Changing a minibinder against a DUF2829 domain-containing protein

The target is a DUF2829 domain-containing protein, with this sequence: MKFSEAFKMMKQGIGMKLPSWGGYWWWDEESKTILMYTKDGNCMDIRETQVVEYTLQNIMSDEWIPANGQNCPILGGKATFSFSEAIKYLKRGMKVAREGWNGKKQYIQLATRISYMTADDKVVNCEHDAIGNKAVAFVGTSGVQMGWLASQADMLADDWIIVEE

The starting binder is: QSEEELNLEDLKELLDILKKMEDRAEELLEEDDDDDDDDDDDDDFDEPKKKKKGRSKEEIIKFIKKLAKKVYDNFLNNQ

Predicted starting complex, target first:
Amino acid sequence: MKFSEAFKMMKQGIGMKLPSWGGYWWWDEESKTILMYTKDGNCMDIRETQVVEYTLQNIMSDEWIPANGQNCPILGGKATFSFSEAIKYLKRGMKVAREGWNGKKQYIQLATRISYMTADDKVVNCEHDAIGNKAVAFVGTSGVQMGWLASQADMLADDWIIVEE
Amino acid sequence: QSEEELNLEDLKELLDILKKMEDRAEELLEEDDDDDDDDDDDDDFDEPKKKKKGRSKEEIIKFIKKLAKKVYDNFLNNQ
Repeated sequence: MKFSEAFKMMKQGIGMKLPSWGGYWWWDEESKTILMYTKDGNCMDIRETQVVEYTLQNIMSDEWIPANGQNCPILGGKATFSFSEAIKYLKRGMKVAREGWNGKKQYIQLATRISYMTADDKVVNCEHDAIGNKAVAFVGTSGVQMGWLASQADMLADDWIIVEE
Repeated sequence: QSEEELNLEDLKELLDILKKMEDRAEELLEEDDDDDDDDDDDDDFDEPKKKKKGRSKEEIIKFIKKLAKKVYDNFLNNQ
């Protein structure tokens, strides 16, 4: 696809790459810039590129593809990140996990517009936008725990990964 | 359904990035003109010299500006 189409996908939280790359480009809404990730996970702001000619040539390409775990080694389960980055991905609607959780298909995801049913079968509302109507949900094989509690080990960990599906 | 108006903010953000990269290219070439220290070659973002066949600085600037103009035109035509 052309870069204009690729940029629209990046704005939706999808990493984009050229077919030969080990890394990818990703839109950071907070900084309003494209972050360029190398195959090793090193990050550079596109506005601070040291190889402007290459960067512009890449933008002119029409071979842009979505980055995924199959075509991008850093996304193939070898790319790990800190808890602060995990929270960024959660806020974008992505599923994240500790590396040790992936054998159990366990992950966390941000839940918004939360509703629940009372013991007398009444639905308590999903339409509030208040901060209290958001929670991190832990999803495992035995069900969903609304309101996951991060341990100190989880918050200090650098082995967070993106879960595909 | 192709709502290019919903992409106006996206287009503005992209054009701002392109402008910054043009300014970045001028900054990098000014550093080369101002003579560099040479202690370390790893900040030699002049890796283009290894990938290019010995282009002069003037040719690099001209090429970069030509590329940026093509990118601007492509985005404007895709509205």

All structures and binding effects here are computed estimates that experiments would need to confirm.

Are the binder changes R24Y and K70R neutral for binding? Result: No, they are predicted to be very detrimental. R24, in the first helix, hydrogen-bonds to the backbone of the target's E48 and T49, while K70, in the second, rests on its M60. The variant cannot be placed reliably. Tyrosine may be unable to replace arginine's backbone bonds.

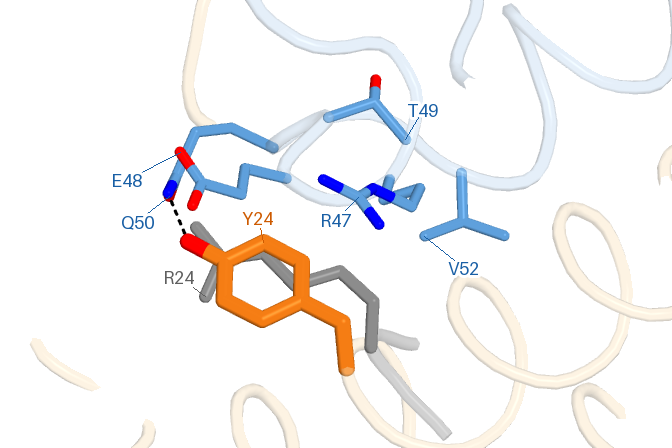
R24Y near target residues R47 to Q50 and V52, with the old side chain gray, the new one orange and the target's residues blue. In every panel, a dashed line is a polar contact in that particular model; the discussion ignores those that don't recur across predictions.

Are P48M and F75Y expected to increase affinity? Result: No, a decrease is expected. The binder's P48 is a loop residue without a steady contact, whereas F75 lies against the target's F3 and S4. An added hydroxyl might suit that spot poorly, but the new binding position is uncertain.

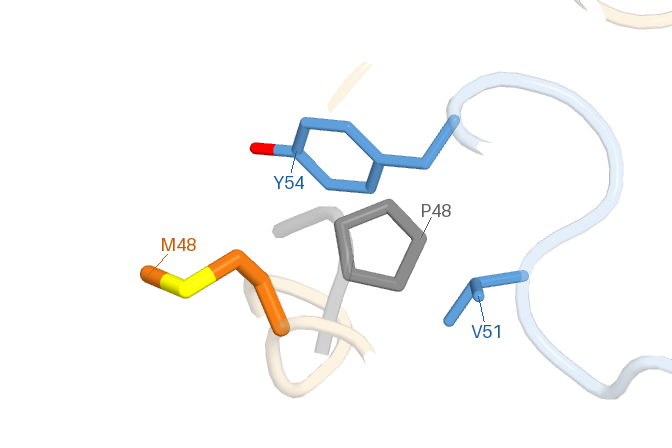
P48M, laid onto the earlier pose, with the target's V51 and Y54.

Do L14E and F45Y push affinity up or down? Result: Down, by prediction. The binder's L14 meets the target's F3 and F7, while F45 has no lasting contact at this stage. No dependable pose emerges, plausibly because a charge is costly beside those aromatic rings.

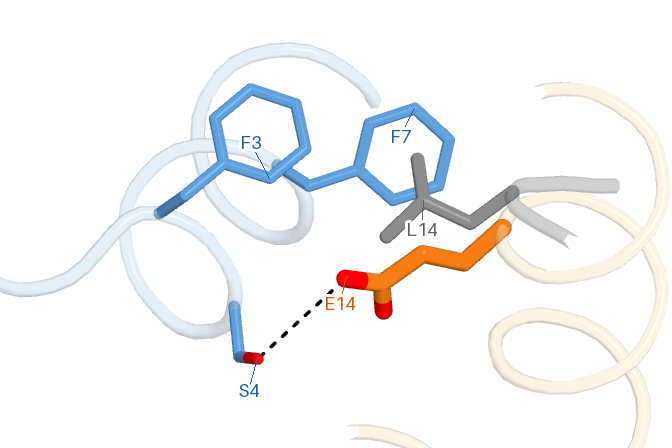
L14E with the target's F3, S4 and F7.

Does binding stay the same with E4Q, D10N, E13V and V71N? Result: No, predicted binding weakens, and the pose becomes uncertain. The changes remove charges from D10 and E13, which pair with the target's K11, and from the peripheral E4. They also put a polar group where V71 meets the target's I59 and M60. Any of these could contribute.

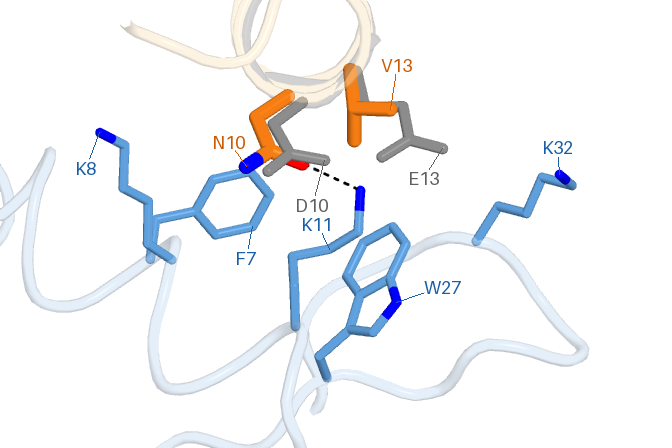
E13V and D10N with the target's F7, K8, K11, W27 and K32.

Should we expect higher affinity from D10A, M21L, D34P and D44A? Result: Yes, an increase is expected, and this becomes the running best. The pose shifts. A10 keeps the target's F7 but gives up the salt bridge to its K11, L21 retains methionine's hydrophobic partners, and P34 makes no steady contact. In the loop, A44 now touches the target's W21 and M36 and forms a backbone hydrogen bond with its W25. That new foothold may explain the gain, though no change is tested alone.

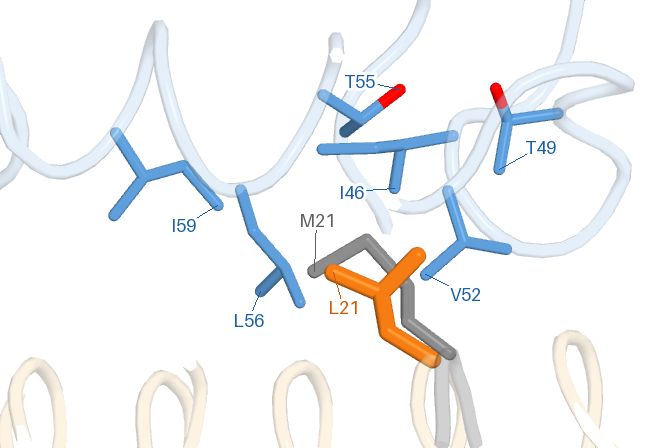
M21L with the target's I46, T49, V52, T55, L56 and I59.

Which way do E13Q and I64Y move affinity? Result: Down, in the prediction. Q13 still hydrogen-bonds to the target's K11 but loses glutamate's salt bridges to K11 and K32. Y64 touches the target's V52 just as isoleucine does, so the lost charge is the more visible explanation.

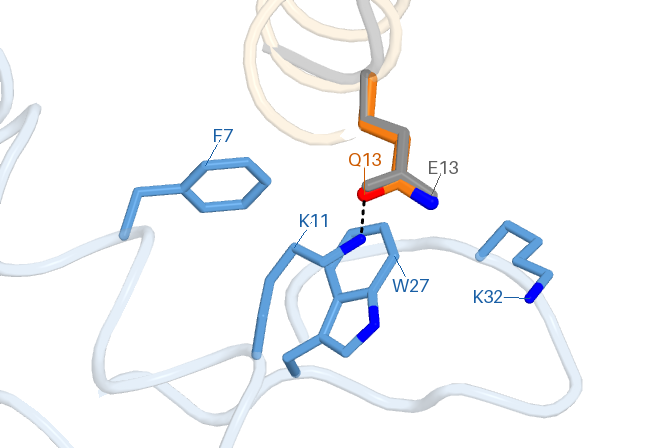
E13Q with the target's F7, K11, W27 and K32.

Is the pair D46G and F63M neutral? Result: No, it is predicted to help, and both changes carry forward. G46 only grazes the target, and M63 trades contact with the target's E53 for a brush with its M60. Glycine might let the loop settle, as the binder's A44 now reaches the target's G23, but the contacts offer no clear explanation.

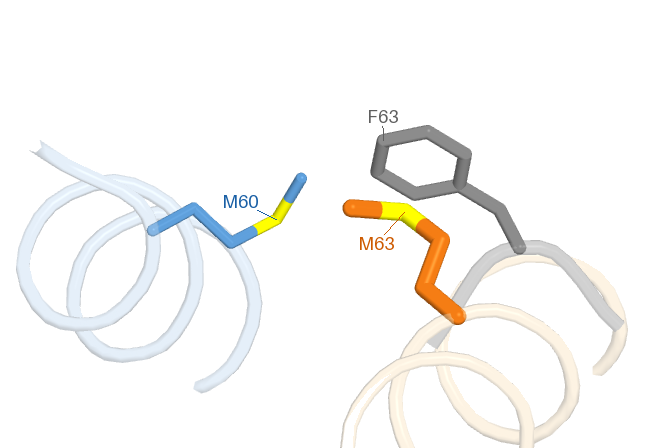
F63M near the target's M60, with the old binder laid onto the new pose.

Are K66Q and V71L expected to strengthen binding? Result: Yes, the prediction improves, giving a new running best. Q66 makes no steady contact, and L71 just reaches the target's S4. The benefit may be indirect: the binder's K70 gains a salt bridge to the target's D62 and a hydrogen bond to the backbone of its M60.

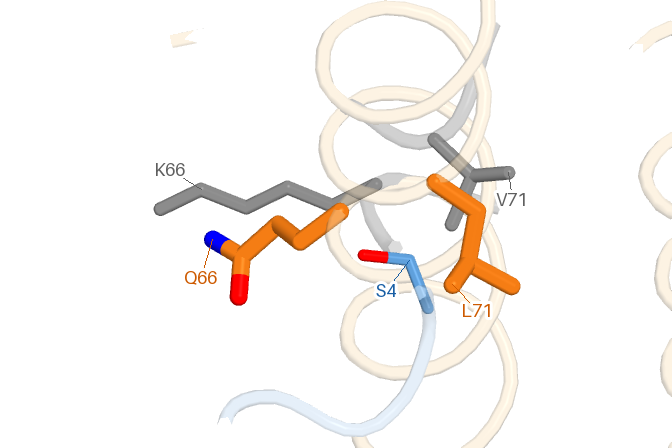
V71L and K66Q, with the target's S4.

Do D42Q and I60S raise or lower affinity? Result: They lower predicted affinity sharply. Q42 loses aspartate's contact with the target's T38, and the neighboring binder residues 43 and 44 lose their backbone bonds to its W21 and W25. S60, like isoleucine, barely reaches the target. A loosened loop is a plausible cause.

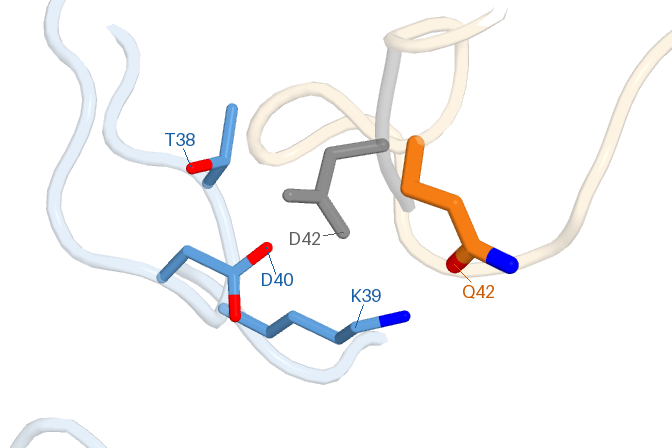
D42Q with the target's T38, K39 and D40.

Are I64V and F75K neutral changes? Result: No, the predicted loss is large. V64 keeps its contact with the target's L56, but K75 loses the ring's contacts with its S4 and K8, where positive charge may be unwelcome. The binder's K70 also lets go of the target's M60 and D62.

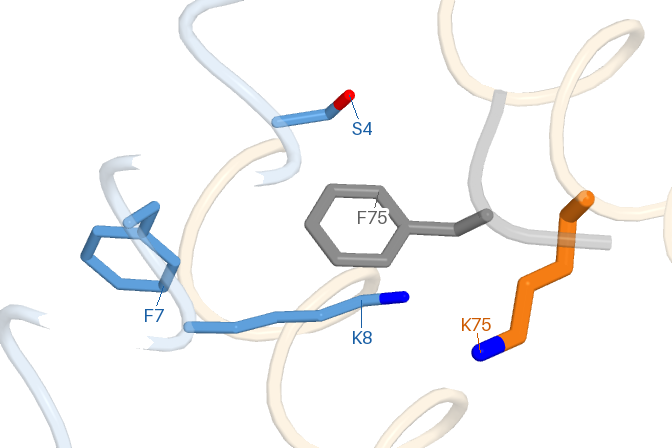
F75K with the target's S4, F7 and K8.

Is affinity expected to rise with F45A and N74D? Result: No, little change is expected. Alanine gives up the contacts F45 now makes with the target's M36, T38 and M44, while D74 adds a salt bridge to its K2. These may offset each other, and the running best stays.

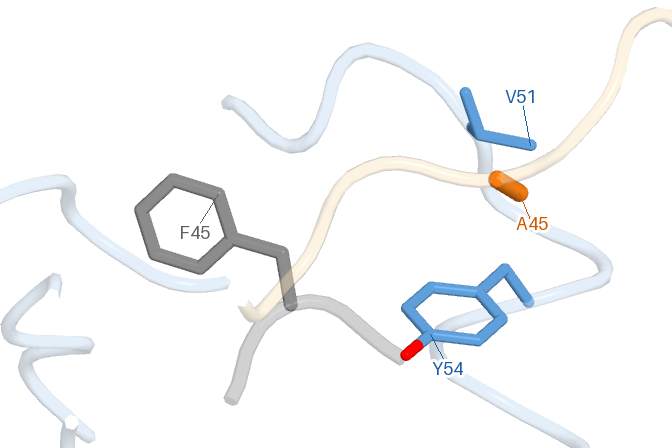
F45A with the target's V51 and Y54, the old binder laid onto the new pose.

Do E47F and R55K push affinity up or down? Result: Neither, the prediction suggests. In the binder's loop, F47 gains contact with the target's Y54, while K55 stays against its E53 but loses arginine's salt bridge. Neither change is kept.

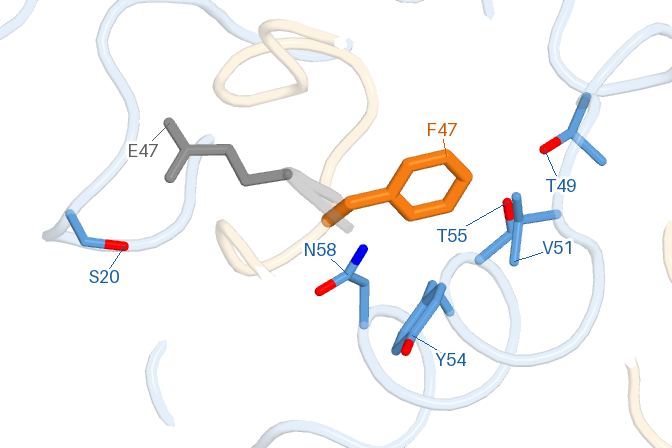
E47F with the target's S20, T49, V51, Y54, T55 and N58.

Is binding indifferent to E47H, K51F, N74T and F75N? Result: No, it is predicted to be much weaker. H47 finds no steady partner, though F51 settles against the target's E53, Y54 and Q57. Meanwhile, T74 and N75 both lose the target's S4, and N75 its K8. Releasing this end of the second helix probably outweighs the new loop contact.

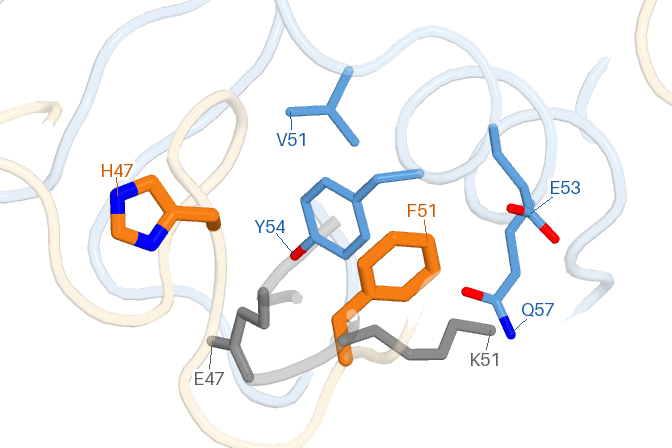
K51F and E47H with the target's V51, E53, Y54 and Q57, the old binder laid onto the new pose.

Should K20E and N74K increase affinity? Result: No, a large decrease is expected. E20 removes a like-charge pairing with the target's R47 but forms no salt bridge. K74 only skims the target's S4 and K2, which may repel it, and the binder's K70 again loses its bonds to the target's M60 and D62.

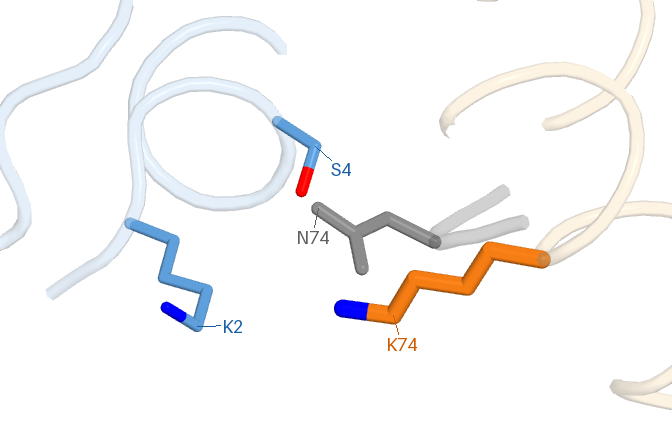
N74K with the target's K2 and S4.

Which way do F45A and L67A move affinity? Result: Predicted affinity stays about level, so neither is kept. A45 trades the ring's contacts for the target's W21 and a backbone hydrogen bond with its G23. A67 loses the target's I59 but keeps its M60. The loop seems able to rearrange around a smaller residue.

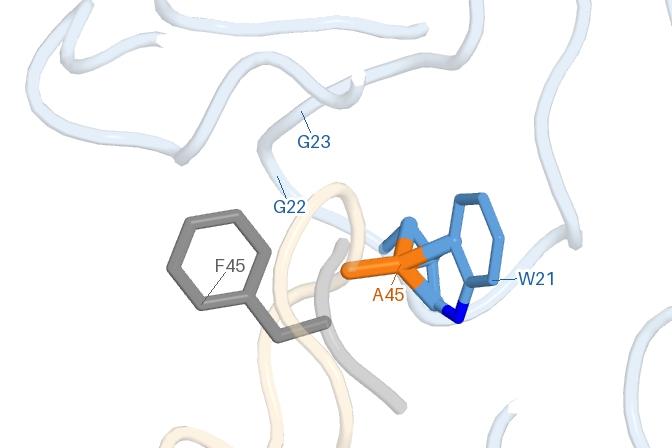
F45A with the target's W21, G22 and G23, the old binder laid onto the new pose.

The best design overall carries D10A, M21L, D34P, D44A, D46G, F63M, K66Q and V71L. It is predicted to bind far better than the start, with a confidently modelled interface.

Its sequence is: QSEEELNLEALKELLDILKKLEDRAEELLEEDDPDDDDDDDDDAFGEPKKKKKGRSKEEIIKMIKQLAKKLYDNFLNNQ

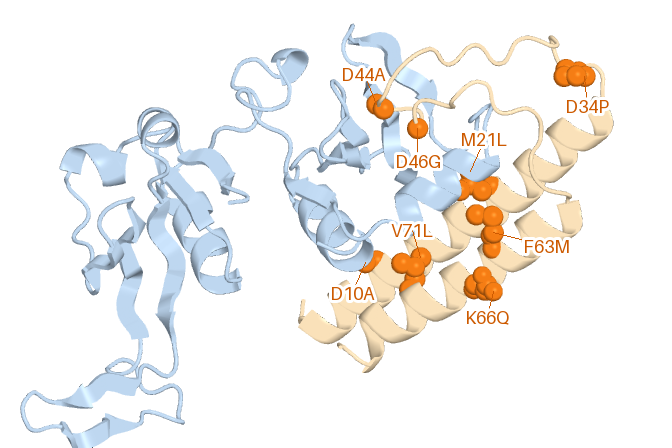
The final complex, with the target pale blue, the binder pale orange and the changed side chains as orange spheres.

The predictions favor a first helix with hydrophobic residues at 14, 17 and 21, facing the target's F3, F7, I34, I46 and T55. Alongside them, E13 pairs with the target's K11 and K32, and R24 bonds to the backbone of its E48 and T49. In the loop, they favor D42 and a small residue at 44, with backbone bonds to the target's W21 and W25, while F45 appears replaceable.

On the second helix, they favor nonpolar residues at 63, 64 and 67 over the target's L56, I59 and M60, with K70 reaching its D62 and F75 against its S4 and K8. Since changes are always made in combination, the cautions are inferences: avoid charge at binder position 14, lysine at 74, and replacing E13, R24 or F75.